Designing a three-helix binder against a YgjP-like metallopeptidase domain

A binder for this target, the YgjP-like metallopeptidase domain-containing protein, must satisfy two kinds of surface at once. One is greasy, formed by nonpolar side chains on the target's helices. The other is polar: a strand whose backbone can hydrogen-bond, with charged side chains scattered nearby. Every structure and every effect on binding described here is computed, not measured, and whether any of these designs really binds is unknown.

Target sequence: MSEVVIFGKPFKIILRESREPSVEVRGDKVFVSGSREIIPSLFAEFLEEKLYERLFDIYDEIKSDGRVEILGELDFEVVERIDGRGNRIAKLKGNKILVKRSAIALPEEALRYIVAHEIAHLLVKRHTARFWDIVRLIYPDFEKGKRSLEDSAQAETLIKGLKGAFEP

Starting binder sequence: MLPNRNFKSAAEARRVMEEEAERFGESGDLQGFLEFYLYYSSRDPRVSPLFFDLFDLFKSVDRERRRRRRRRQ

The starting binder is a 73-residue minibinder. Its helix 2 lies near the target's R36, I39 and P40 and reaches the strand residues S2 and E3. Its helix 3 sets F51 and F52 against the target's F43, A44 and L47, while D56 forms a salt bridge with the target's R101. Each design below is compared with the reference, meaning the best design so far.

The first design carries four substitutions: A to V at position 10, Q to E at position 31, L to M at position 38 and S to T at position 41. Together they are expected to weaken binding severely, so the reference stays as it was. In the reference, A10 touches the target's L158, Q31 lies against R36, L38 sits among S2, I13 and L15, and the S41 side chain hydrogen-bonds to the backbone of E3. The model settles on no reliable placement for the variant, so its new contacts cannot be read, and nothing shows which substitution does the harm.

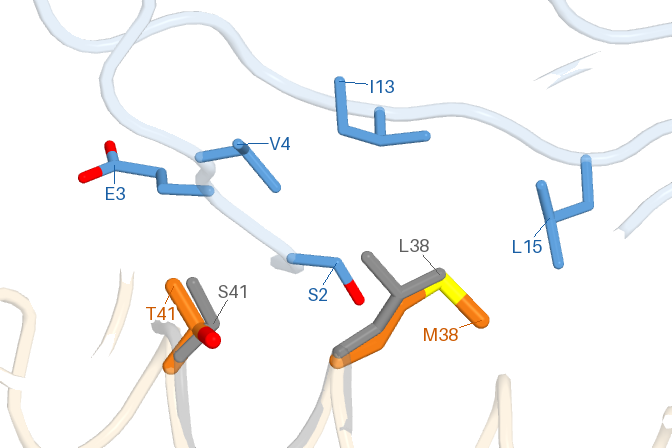
L to M at position 38 and S to T at position 41, with the old side chains in gray, the new ones in orange and the target's S2, E3, V4, I13 and L15 in blue. In every panel, a dashed line is a polar contact in that particular model; the text counts only contacts that most of the models share.

The next design changes S to Y at position 48, on helix 3. In the model, this substitution appears to impair binding to the target badly, and it is not kept. S48 is small; its side chain hydrogen-bonds to the backbone of the target's V5 and also rests against that residue. Tyrosine is far larger, and probably does not fit where serine does. The predicted pose is too uncertain to show what replaces the lost contacts.

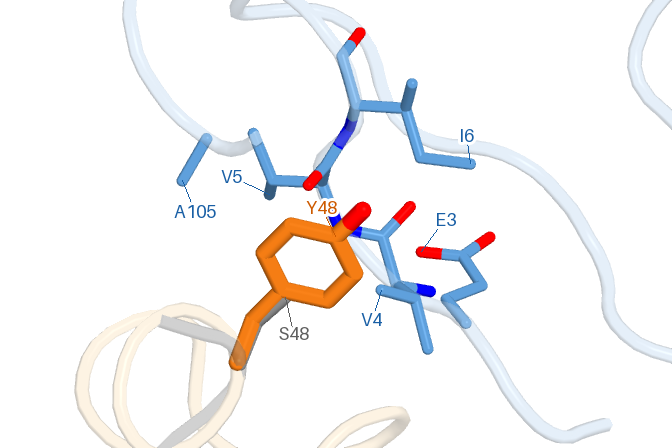
S to Y at position 48, drawn with the target's E3, V4, V5, I6 and A105.

Now Q becomes L at position 31, on helix 2. Against this target the prediction is favorable, and by a large margin, so L31 enters the reference. Q31 touches only the target's R36, whereas L31 touches R36 and P40. A likely reason is that a nonpolar side chain suits the neighboring proline better than a polar amide does.

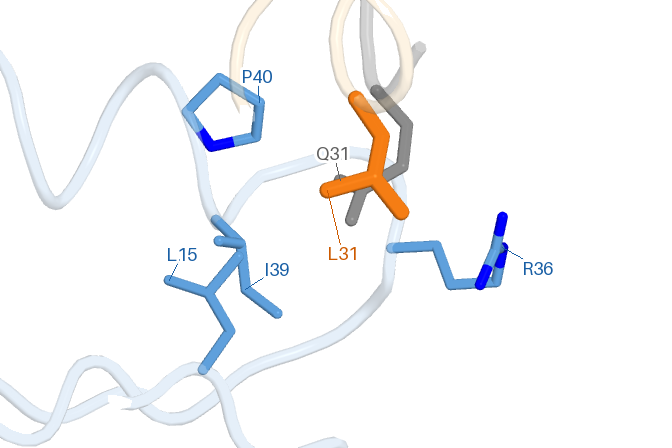
Q to L at position 31, drawn with the target's L15, R36, I39 and P40.

The same position is then changed again, from L to M at position 31. In the model this renders the binder stickier toward the target, a plain gain though not a large one, and M31 replaces L31 in the reference. The new side chain keeps R36 and P40 and adds I39, perhaps because methionine is long as well as nonpolar. Elsewhere, the binder's E35 gains a salt bridge with R36, the backbone of R46 gains a hydrogen bond to T157, and P49 reaches Q154, while A10 and R14 lose their contact with L158.

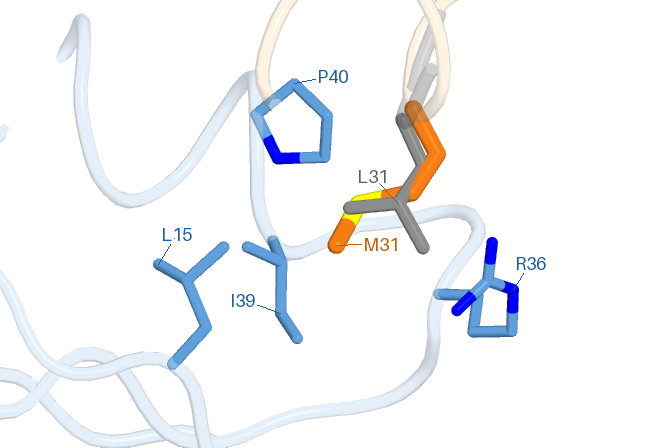
L to M at position 31, drawn with the target's L15, R36, I39 and P40.

The next design changes P to A at position 49, on helix 3. Per the model, binding relative to the reference moves far downward, and P49 is retained. Proline lies against the target's Q154 and L158; alanine makes only slight contact with A105. The smaller side chain probably leaves too little nonpolar surface against this helix. The S42 hydrogen bond to the backbone of E3 and the R46 backbone bond to T157 also disappear.

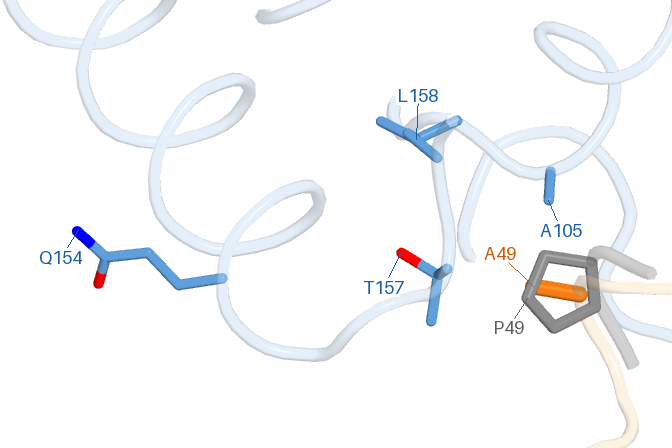
P to A at position 49, drawn with the target's A105, Q154, T157 and L158.

R to K at position 67 comes next, far along helix 3. There is reason to expect, from the computation, that it makes binding neither stronger nor weaker, and the reference is unchanged. Neither side chain has a lasting contact with the target, and both carry a positive charge, which fits the flat result. The R46 backbone bond to T157 and the P49 contact with Q154 are absent from this model, yet the prediction barely moves.

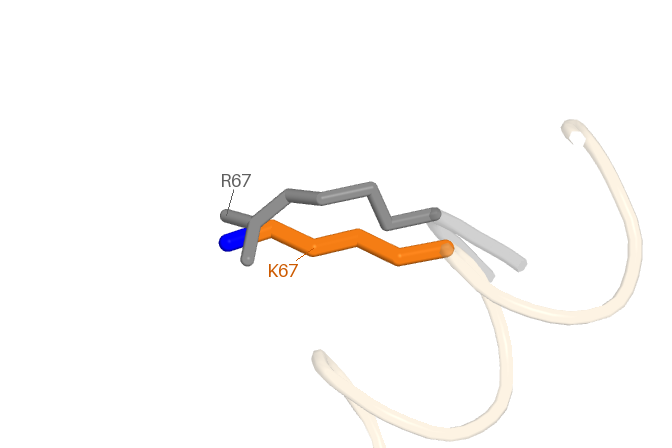
R to K at position 67, with no target residue close enough to be drawn.

In the next design, F becomes N at position 52, on helix 3. The substitution is expected to weaken binding greatly, and F52 stays. The phenylalanine sits among the target's A44, L47, E48, R101 and I104. Asparagine is smaller and polar, so it probably cannot replace that nonpolar contact. No dependable pose emerges for the variant.

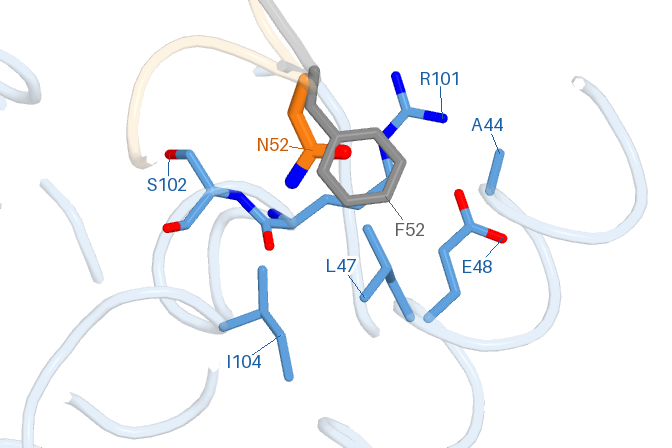
F to N at position 52, drawn with the target's A44, L47, E48, R101, S102 and I104.

Four substitutions arrive together next: E to R at position 19, F to W at position 33, L to F at position 34 and D to Q at position 62. As a set they appear, in the model, to improve binding to the target, and all four join the reference. Only position 34 meets the target: L34 touches L15, P40 and F43, and F34 touches those and I39. The larger aromatic ring may help there, but no variant tests it apart from the other three.

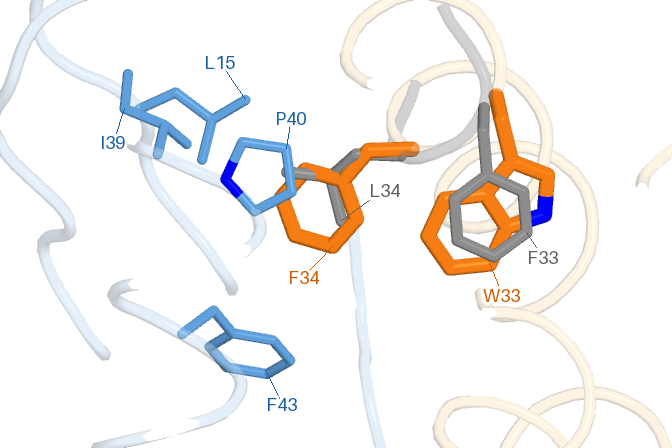
L to F at position 34 and F to W at position 33, drawn with the target's L15, I39, P40 and F43.

The next design changes L to A at position 30, on helix 2. For this substitution against the target, the prediction is no effect, so L30 remains. Leucine rests on the target's P40, while alanine only grazes E37 and P40. M31 also loses P40, and E35 loses its salt bridge with R36. Those losses would suggest weaker binding, and the contacts do not explain why the prediction holds steady.

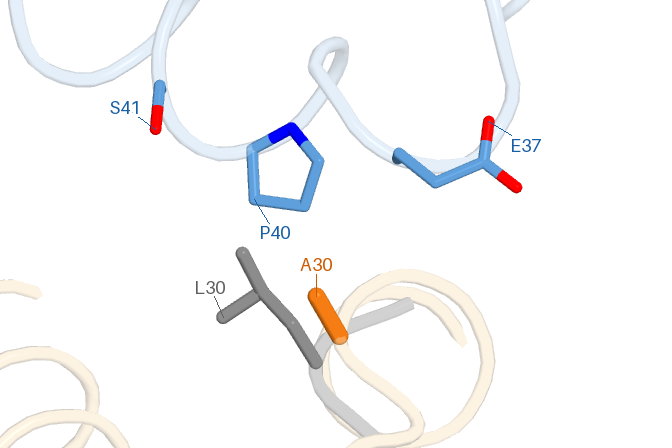
L to A at position 30, drawn with the target's E37, P40 and S41.

P to A at position 49 is now tried again, in the updated reference. The model renders the binder much less sticky toward the target, and P49 is kept once more. Here proline touches A105, Q154 and L158, and alanine retains only a slight contact with A105. The loss of nonpolar surface is again the likely reason. S42 loses its hydrogen bonds to the backbones of M1 and E3, although F52 gains contact with S102.

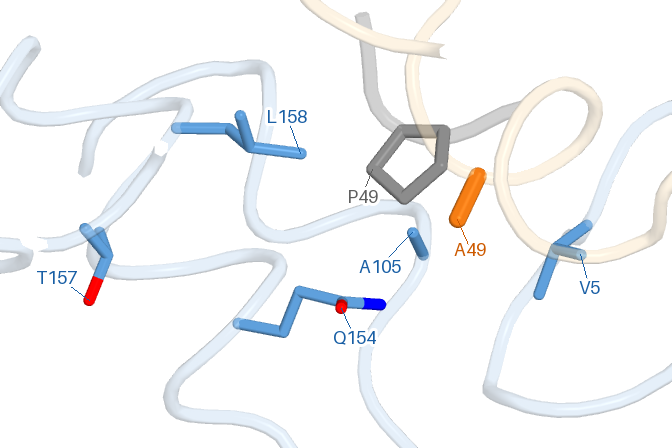
P to A at position 49, drawn with the target's V5, A105, Q154, T157 and L158.

Position 48 also returns, this time with S to T. Per the model, binding relative to the reference moves far downward, and S48 stays. Threonine still touches V5 and adds V4, but the side-chain hydrogen bond to the V5 backbone is gone. Threonine keeps the hydroxyl and adds only a methyl group, so even a little extra bulk may be too much here. S42 loses its bonds to the backbones of M1 and E3 as well.

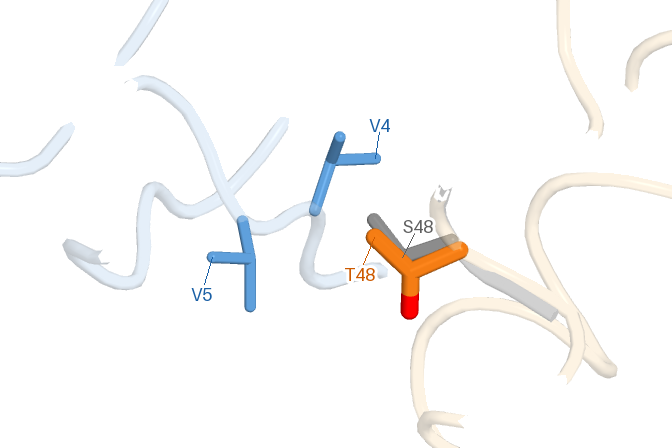
S to T at position 48, drawn with the target's V4 and V5.

The next design combines M to D at position 31, S to W at position 41, P to Y at position 49 and F to W at position 51. There is reason to expect that the set makes binding to the target much weaker, and none of it is carried forward. It places an acid where M31 meets R36, I39 and P40, and large aromatics where S41 bonds to the E3 backbone and P49 meets A105, Q154 and L158. F51 had been sitting on F43, A44 and L47. With no trustworthy pose, the damage cannot be divided among the four.

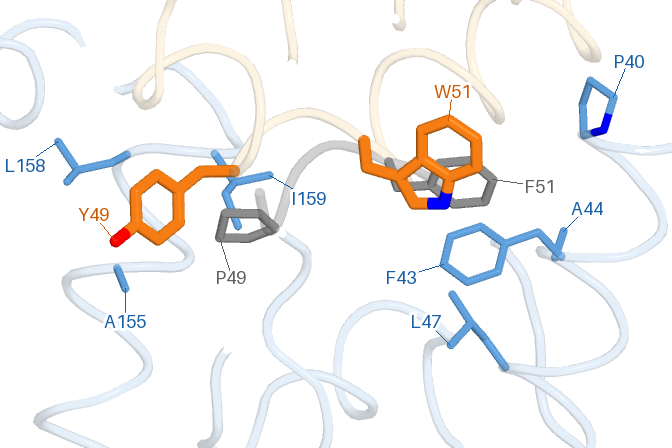
P to Y at position 49 and F to W at position 51, drawn with the target's P40, F43, A44, L47, A155, L158 and I159.

F to L at position 55, on helix 3, follows. It is expected to leave binding as is, and the reference keeps F55. Phenylalanine touches the target's S41 and A44; leucine has only a light contact with A44. Leucine is still nonpolar, which may be enough at this spot.

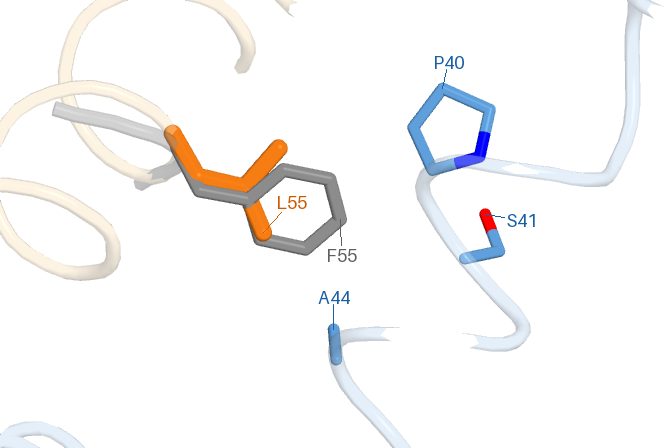
F to L at position 55, drawn with the target's P40, S41 and A44.

Another group of four comes next: R to I at position 14, L to E at position 38, S to R at position 42 and D to T at position 56. Together they appear to impair binding to the target badly in the model, and the reference stands. I14 trades a hydrogen bond to the T157 backbone for contact with L158, I159 and L162. E38 keeps S2 but loses I13, R42 loses the bonds to the M1 and E3 backbones, and T56 loses the salt bridge with R101. The whole pose shifts, so the separate effects cannot be told apart.

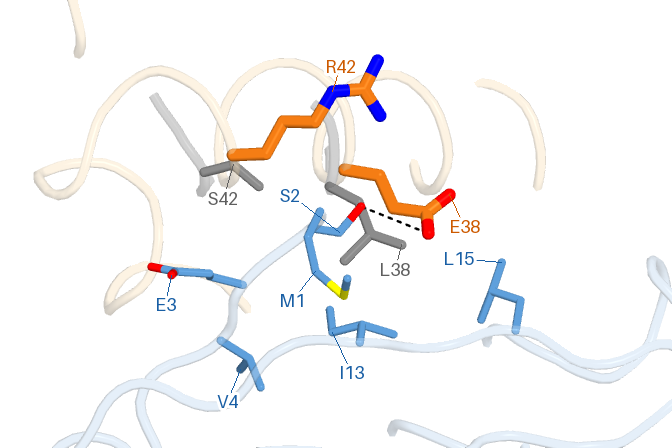
L to E at position 38 and S to R at position 42, drawn with the target's M1, S2, E3, V4, I13 and L15.

The next design changes Y to H at position 39, on helix 2. Against the target, the predicted result is no effect, and Y39 remains. Neither side chain has a lasting contact with the target, which fits that result.

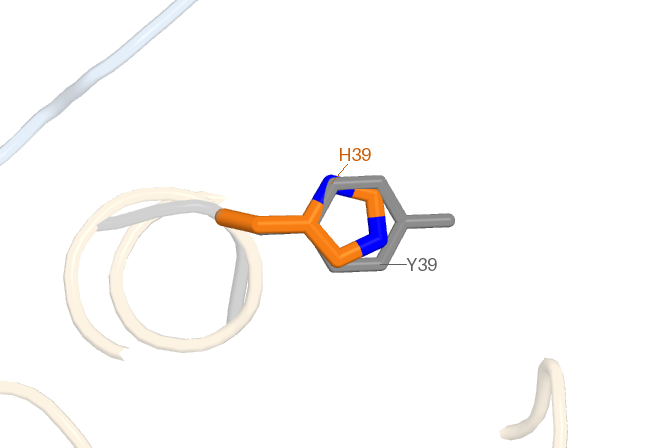
Y to H at position 39, with no target residue close enough to be drawn.

S to R at position 27, at the end of helix 1, is tried next. The model renders the binder no more and no less sticky toward the target, and S27 is kept. The added positive charge meets no target residue steadily, so it probably has little to act on.

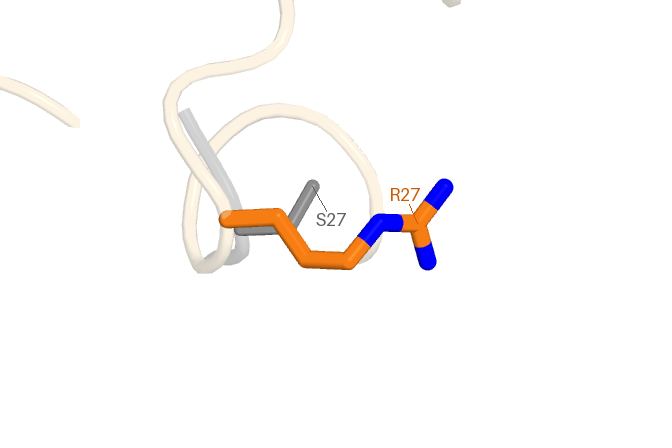
S to R at position 27, with no target residue close enough to be drawn.

The next design joins R to Y at position 14, F to Y at position 34, R to K at position 46 and F to Y at position 55. Per the model, binding relative to the reference moves far downward, and all four are dropped. Y34 keeps every contact of F34, but Y14 exchanges the T157 backbone bond for contact with I159 and K163, K46 loses its own backbone's bond to T157, and Y55 loses S41. The pose shifts again, and no single substitution can be blamed.

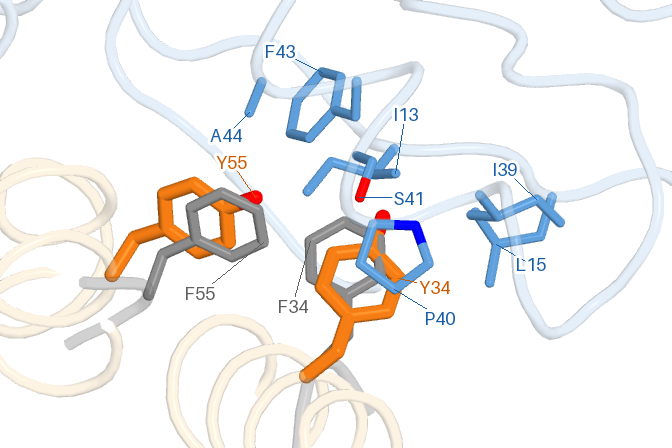
F to Y at position 34 and F to Y at position 55, drawn with the target's I13, L15, I39, P40, S41, F43 and A44.

The best design is therefore the reference that already stood before this last trial. It differs from the start by M31, R19, W33, F34 and Q62, and is predicted to bind far better than the starting binder.

Final binder sequence: MLPNRNFKSAAEARRVMEREAERFGESGDLMGWFEFYLYYSSRDPRVSPLFFDLFDLFKSVQRERRRRRRRRQ

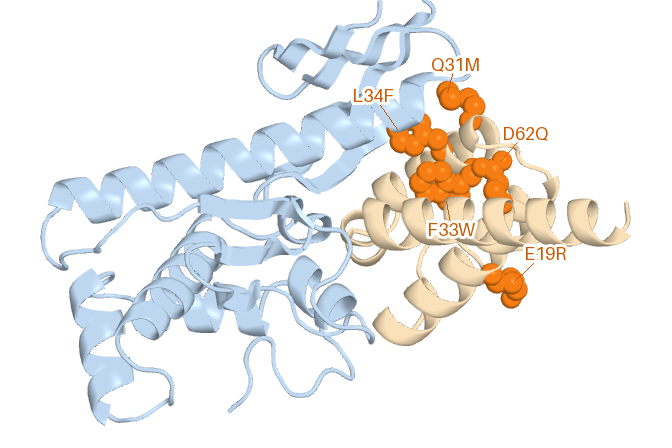
The whole final complex, with the target in pale blue, the binder in pale orange and the side chains that differ from the start as orange spheres.

What does this target want from a binder? On helix 2, the predictions favor a long, nonpolar side chain at position 31, beside the target's R36, I39 and P40: leucine improves on glutamine, and methionine on leucine. Phenylalanine at 34 belongs to a favorable set, though its own share is unproven. On helix 3, they favor a small serine at 48, beside V5, since both larger replacements fare far worse. They favor proline at 49, where alanine fails in two backgrounds, and a large aromatic at 52, against A44, L47 and I104, rather than a small polar residue.

Other positions allow more freedom. Trimming 30 to alanine or 55 to leucine costs nothing in the predictions, and the changes tried alone at 27, 39 and 67, away from the target, are neutral. The serines at 41 and 42, L38 and D56 make sensible contacts with the target, but they were altered only in groups, so keeping them is a cautious choice and not a demonstrated need. Above all, the predictions advise against bulk at 48, lost nonpolar surface at 49 and 52, and changing several contact residues at once.